A glycine with an accessible backbone lies in the site on this target, a HAD-IA family hydrolase. A 69-residue minibinder pairs a strand with it and lays a helix over the hydrophobic surface nearby. Nothing here has been assayed: all structures and effects on binding are computed.

Target sequence: MAIEAIFFDLDNTLLDFNRAERAALQKVLPGYGITPTPEVLARYHELNDYHWKQLELGNLTREQVMQYRFDRLLEELGVSGDGARLSDAYENQLAAGENFYIEGARELLDDLKEKYVLCLATNGAAHVQRQRLHNSGLDKDFAHIFISEKLQADKPSAAFYDACFAALPGIKREETVMVGDSLTSDIKGGKSGRDADRVVLPERASEAGTGTDGSGAG

Starting binder: MSKELTKFIEYPPDPSDAGKLAMKLLLYFLKVLENDDDDDDDDDEIEIEAEEHEGDDGTIYRTITITKR

Predicted structure:
């Protein structure tokens, strides 16, 4: 049984999303009356992680995550505003902004693409992720790019991975390796009891899914 | 509560190819975790956990989880 393909998460696995996130917020938040202090940036990061975790648990849709993280930030800061509009401005800035490779990622991908089919699997808005992949040059390294909005299914759901493997008819699940910074399980596909974060066992998944662990879905 | 960084590698058990690839990916993540966060308060602890689990098709998978606290 040989490995044929590798699925990479994008954010905080290959690209330093935390750095891109901070840079985008620093540009966008002042236009909404918010000073992007380190405390505000850290709080947004926690809210973002929490809401993506709720998506992984099936409690929120991607559109709700995109808006609610900012609605909550505005509420906590006592700032009047529209979380959906702020989210659009933020997402556009992410798409347009600079990307930062995690050190060693370029060399790793160059090495692996000579032997394996490289697949990218990421949650997010299709136009944003495509622009980020283009601007970073990663679009040239991956034979297959799976973006949750385009598939109309999010990691770690079974529907997401079913769509991925439907696009890979010559590759069996057992011929793959999954790689990420948040626990993603294809054991049960969306029904593993697997915490949104990474856990493949129900008890640990539920405890790891409290939202305070700082784990984020890519 | 310290910042916590977690990486994982999920692969089917295979004595040669899967294990070698998993080790290469593990070394990448260990290097990333060692250097990525310049928050080097040196009491940082790297934990490595390995688990086996069964996929929907009955295939046994292993997860290597690497956590830096």
């Amino acid at each position: 049984m040989a490995i044929e393909a590798i699925f990479f998460d994008l954010d905080n696995t290959l690209l330093d999303f935390n750095r891109a996130e901070r840079a985008a917020l620093q540009k966008v938040l002042p236009g909404y009356g918010i000073t992007p202090t380190p405390e505000v940036l850290a709080r947004y990061h926690e809210l973002n992680d929490y809401h993506w975790k709720q998506l992984e648990l099936g409690n929120l849709t991607r559109e709700q995550v995109m808006q609610y993280r900012f609605d909550r930030l505005l509420e906590e800061l006592g700032v009047s505003g529209d979380g959906a509009r702020l989210s659009d401005a933020y997402e556009n800035q992410l798409a347009a902004g600079e990307n930062f490779y995690i050190e060693g990622a370029r060399e790793l991908l160059d090495d692996l693409k000579e032997k394996y089919v490289l697949c990218l699997a990421t949650n997010g808005a299709a136009h944003v992720q495509r622009q980020r992949l283009h601007n970073s040059g990663l679009d040239k390294d991956f034979a297959h790019i799976f973006i949750s909005e385009k598939l109309q299914a999010d990691k770690p759901s079974a529907a997401f991975y079913d769509a991925c493997f439907a696009a890979l008819p010559g590759i069996k699940r057992e011929e793959t390796v999954m790689v990420g910074d948040s626990l993603t399980s294809d054991i049960k596909g969306g029904k593993s009891g697997r915490d949104a974060d990474r856990v493949v066992l129900p008890e640990r998944a539920s405890e790891a899914g409290t939202g305070t662990d700082g784990s984020g879905a890519g | 509560m310290s910042k916590e960084l977690t990486k994982f590698i999920e692969y089917p058990p295979d004595p040669s190819d899967a294990g070698k690839l998993a080790m290469k990916l593990l070394l990448y993540f260990l290097k990333v975790l060692e250097n990525d966060d310049d928050d080097d308060d040196d009491d940082d602890e790297i934990e490595i956990e390995a688990e086996e689990h069964e996929g929907d098709d009955g295939t046994i998978y292993r997860t290597i989880t690497i956590t830096k606290r």

That glycine is target Gly180, which hydrogen-bonds to the backbone of binder Phe8. The binder's helix presents Leu21, Lys24, Leu25, Tyr28, Phe29 and Val32. Each design below mutates the best design so far and is compared with it.

## Design 1: Leu21 and Leu25

With Leu21 to Arg and Leu25 to Ile, predicted affinity is far lower. Leu21 originally nestles against target Ile6, Tyr116 and Val177, and Leu25 against target Phe8, Leu108 and Val179. The variant has no reliable pose. Burying arginine's charge in this greasy patch is probably costly, though the branched isoleucine may also contribute.

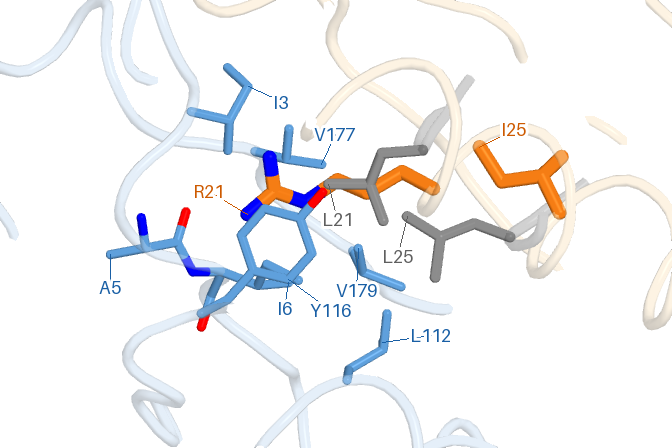
Leu21 to Arg and Leu25 to Ile near target Ile6, Tyr116, Val177 and Val179, with old side chains gray, new ones orange and target residues blue. In every panel, a dashed line is a polar contact in that particular model; some don't hold up in repeat predictions, and the text doesn't count them.

## Design 2: Pro12 and Leu21

With Pro12 to Ser and Leu21 to Ile, the binder is expected to bind much less tightly. Pro12 had rested on target Ile3 and Glu174, and now the binder cannot be placed confidently. Serine may loosen the loop, and isoleucine may fit leucine's niche poorly, but the two effects cannot be separated.

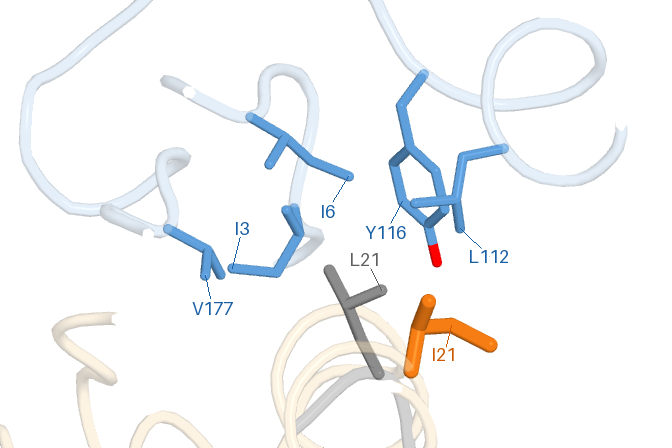
Leu21 to Ile among target Ile3, Ile6, Leu112, Tyr116 and Val177.

## Design 3: Lys24

For Lys24 to Glu, modelled affinity falls. Lysine lies along target Leu108 and forms a salt bridge with Asp111. Glutamate keeps no lasting contact, and the binder sits differently. Replacing an attractive charge pair with two acids is the likely cause.

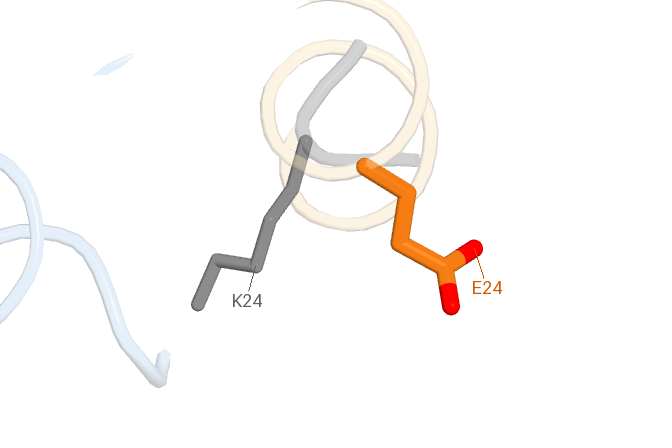
Lys24 to Glu, with no target residue near enough to draw.

## Design 4: Asp17 and Tyr28

The mutations are Asp17 to Met and Tyr28 to Val, and predicted binding is severely impaired. Asp17 only grazes target Ala2 and Ile3, whereas Tyr28 hydrogen-bonds to the backbone of target Thr13 and covers Gly104, Ala105 and Leu108. No dependable complex emerges for the variant. Valine lacks tyrosine's reach and hydroxyl, making it the likelier, though unproven, culprit.

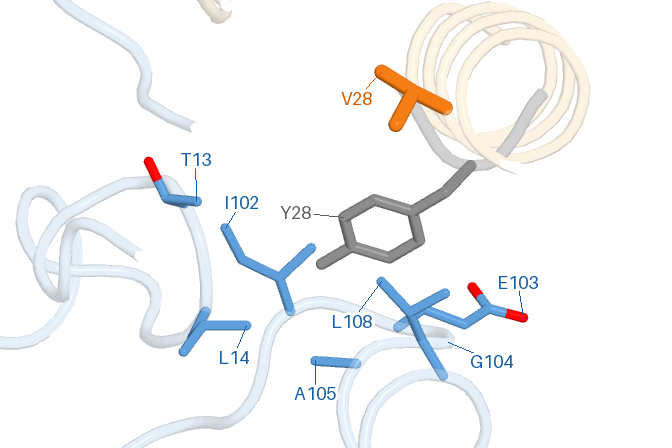
Tyr28 to Val beside target Thr13, Gly104, Ala105 and Leu108.

## Design 5: Phe8 and Asp36

With Phe8 to Asp and Asp36 to His, predicted affinity goes down sharply. Besides its backbone bond, binder Phe8 contacts target Met178, Gly180, Asp181, Ser182 and Thr184. In the variant's altered pose, Asp8 holds nothing steadily, while the previously free position 36 brushes target Asp16. Losing the ring and placing an acid near target Asp181 could both hurt.

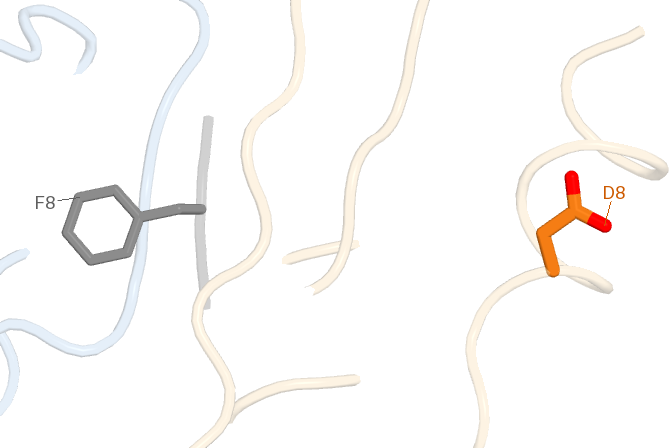
Phe8 to Asp, with no target residue within drawing range.

## Design 6: Phe8

For Phe8 to Leu alone, computed affinity is lower. The binder docks differently, losing the bond to target Gly180, and Leu8 merely skims target Val199 and Leu201. Hydrophobicity alone seems insufficient here; the flat ring may help seat the strand.

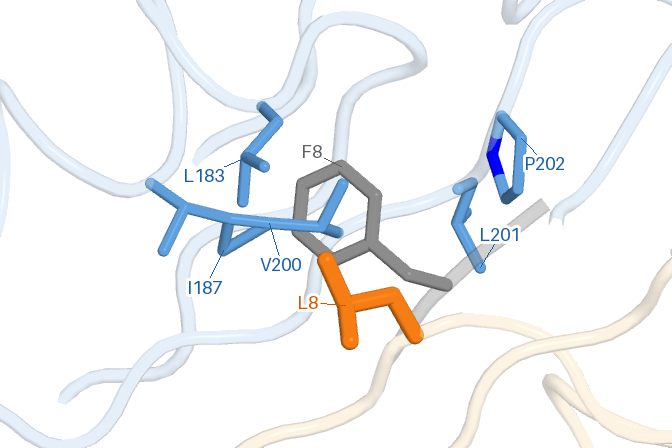
Phe8 to Leu near target Leu183, Ile187, Val200 and Leu201.

## Design 7: Phe8 and Thr59

With Phe8 to Leu and Thr59 to Glu, the binder is predicted to bind far less tightly. Thr59 had lightly touched target Glu174, and the variant's placement is uncertain. Since the leucine alone costs less, the glutamate appears to add harm, plausibly by repelling that acid.

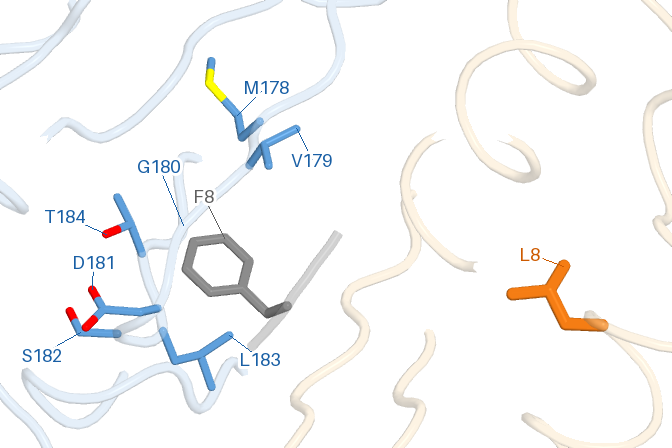
Phe8 to Leu beside the target stretch from Met178 to Thr184.

## Design 8: Glu52

For Glu52 to Asp, modelled affinity rises. Neither acid, on the binder's second strand, touches the target consistently, so direct contacts do not explain the gain. The pose does shift, bringing binder Pro15 against target Ala2 and Ile3, and binder Asp17 against Ala2, which may help. This becomes the best design so far, and Asp52 is carried forward.

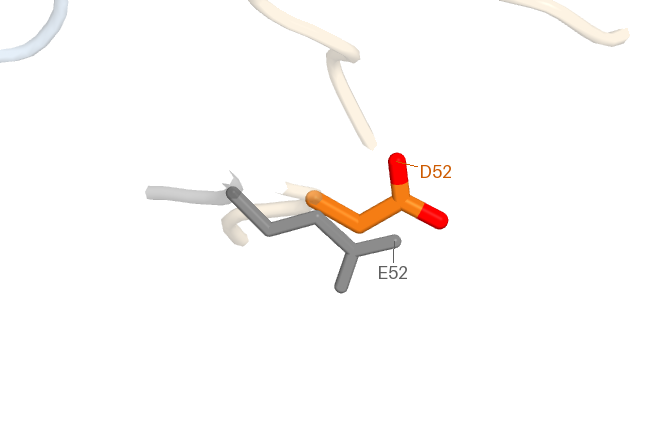
Glu52 to Asp, with no target residue close enough to show.

## Design 9: Glu4 and Lys24

The binder takes Glu4 to Asp and Lys24 to Asn, and a large loss of predicted binding follows. Glu4 has no regular partner, but Lys24 engages target Leu108 and Asp111. The variant finds no convincing pose. Asparagine, like glutamate earlier, cannot supply that salt bridge, although the mutation at position 4 may matter too.

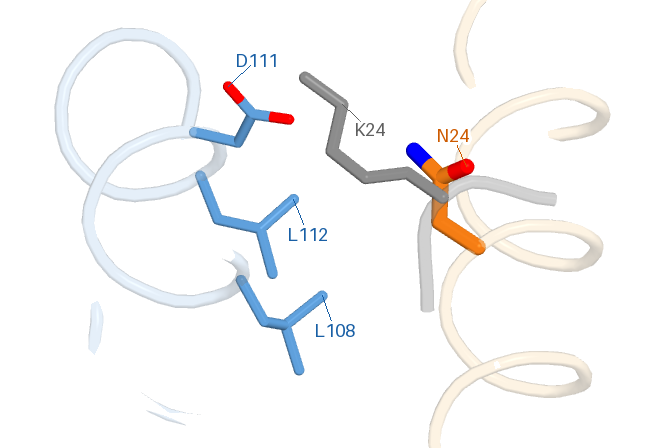
Lys24 to Asn beside target Leu108, Asp111 and Leu112.

## Design 10: Glu4

Predicted affinity for Glu4 to Ile goes down steeply. Neither side chain holds the target steadily from this loop, yet the binder adopts another pose. The contacts offer no explanation, a reminder that a residue outside the interface is not automatically free to change.

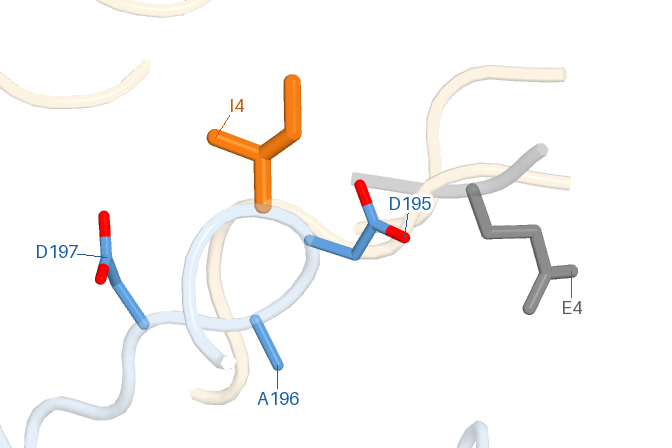
Glu4 to Ile with target Asp195, Ala196 and Asp197.

## Design 11: Asp17 and Arg69

With Asp17 to Tyr and Arg69 to Tyr, computed affinity is much lower. In the best design so far, Asp17 leans on target Ala2 and Ile3 and hydrogen-bonds to the Ile3 backbone, while Arg69 has no stable partner. The variant cannot be positioned reliably. A bulky ring at position 17 may crowd the target's N-terminus, but neither mutation is tested alone.

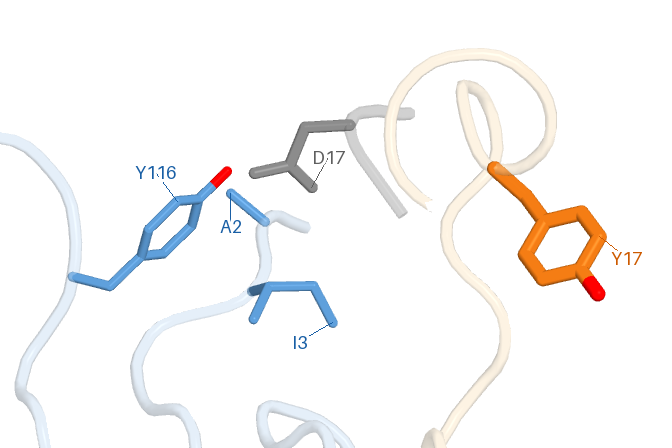
Asp17 to Tyr near target Ala2, Ile3 and Tyr116.

## Design 12: Lys7

With Lys7 to Ile, the binder is expected to bind far more weakly. Lysine hydrogen-bonds to the backbone of target Asn12 and lies against Asp181; with isoleucine, no trustworthy pose remains. This polar spot probably suits a long, positive hydrogen-bond donor better than a short hydrocarbon.

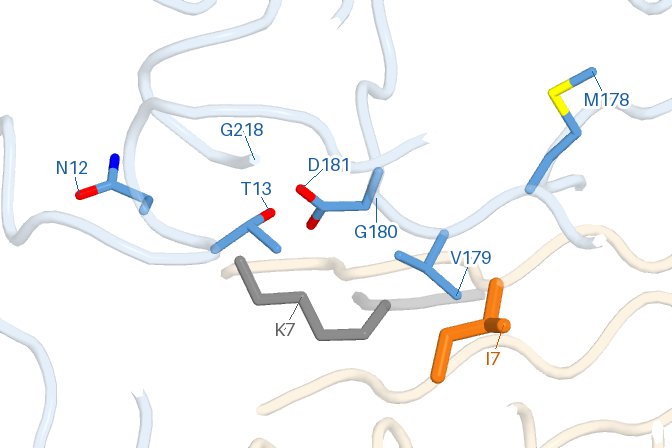
Lys7 to Ile near target Asn12, Thr13, Gly180 and Asp181.

## Design 13: Pro15 and Leu26

For Pro15 to Ala with Leu26 to Gln, modelled affinity rises. Pro15 touches target Met1, Ala2 and Ile3, and alanine keeps Met1 and Ile3. As the pose shifts, binder Ser16 gains a hydrogen bond to the Met1 backbone, while binder Asp38 loses a salt bridge with target Arg22. Position 26 has no persistent contact before or after. A more flexible loop may explain the gain, but neither mutation can be credited alone. Both are carried forward.

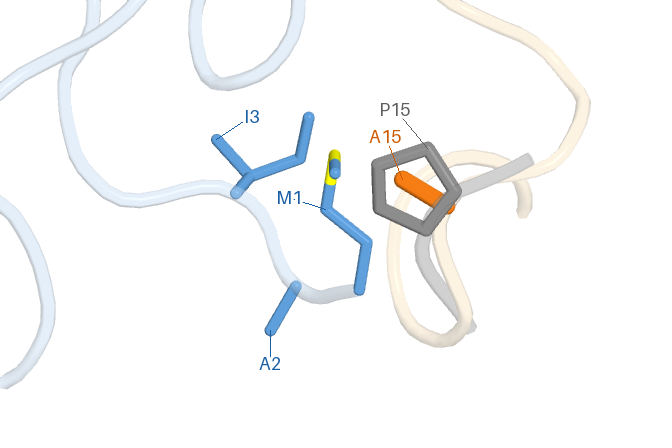
Pro15 to Ala beside target Met1, Ala2 and Ile3.

## Design 14: Ile48

The mutation is Ile48 to Val, with little net effect on predicted binding. Isoleucine pairs its backbone with target Val199 and rests on Leu201. In a shifted pose, valine loses these contacts, and binder Glu49 loses its salt bridge with target Arg198. This edge of the interface may therefore contribute little. Ile48 is retained.

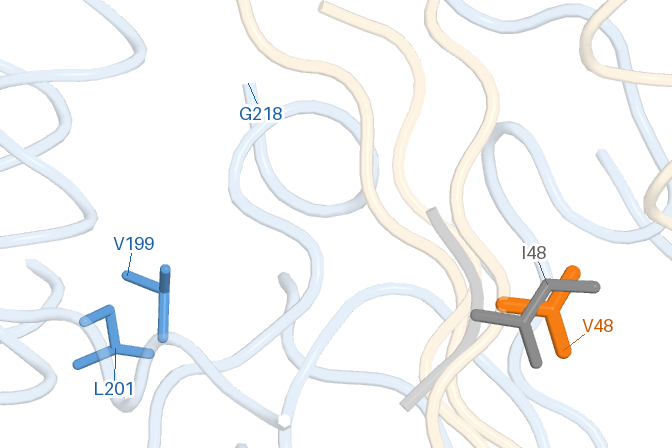
Ile48 to Val near target Val199 and Leu201.

## Design 15: Phe8

Predicted affinity for Phe8 to Glu goes down greatly. Phenylalanine here bonds through its backbone to target Gly180 and lies over Asp181, Ser182 and Leu183, whereas the variant has no well-defined pose. As with leucine and aspartate, the missing ring probably matters, and repulsion from target Asp181 may compound the loss.

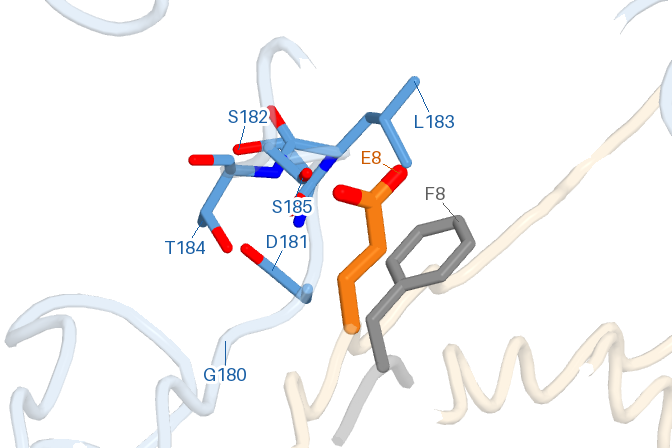
Phe8 to Glu beside target Gly180, Asp181, Ser182 and Leu183.

## What the target wants

The best design overall is Design 13, combining Glu52 to Asp, Pro15 to Ala and Leu26 to Gln. It is predicted to bind far better than the starting binder, with a confidently modelled interface.

Final binder: MSKELTKFIEYPPDASDAGKLAMKLQLYFLKVLENDDDDDDDDDEIEIEAEDHEGDDGTIYRTITITKR

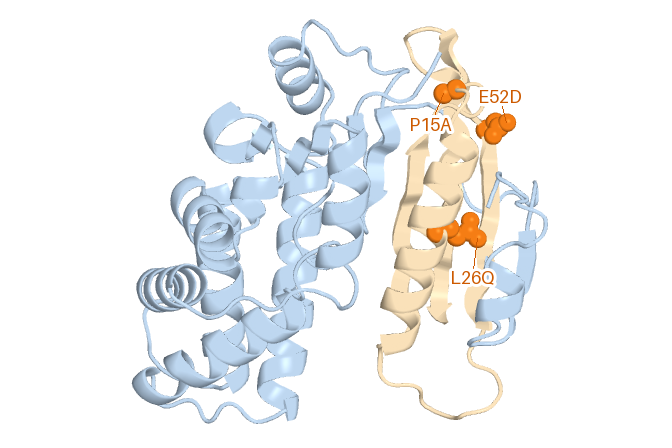
The final complex, with the target pale blue, the binder pale orange, and the mutated side chains Ala15, Gln26 and Asp52 as orange spheres.

The predictions favor a binder strand paired with target Met178 and Gly180, carrying phenylalanine at position 8 and a long, positive donor such as lysine at 7. On the helix, they favor lysine at 24, opposite target Asp111. Leucines at 21 and 25 for the hydrophobic patch, tyrosine at 28 reaching target Thr13, and a small polar residue at 17 also seem preferred, though that evidence comes from paired mutations. Aspartate at 52 and the Ala15 and Gln26 pair are favored, possibly because they settle the binder against the target's N-terminus.

The predictions argue against acids facing target Asp111, Glu174 or Asp181, charge in the hydrophobic patch, smaller replacements for the aromatics at binder positions 8 and 28, and isoleucine in place of binder Glu4.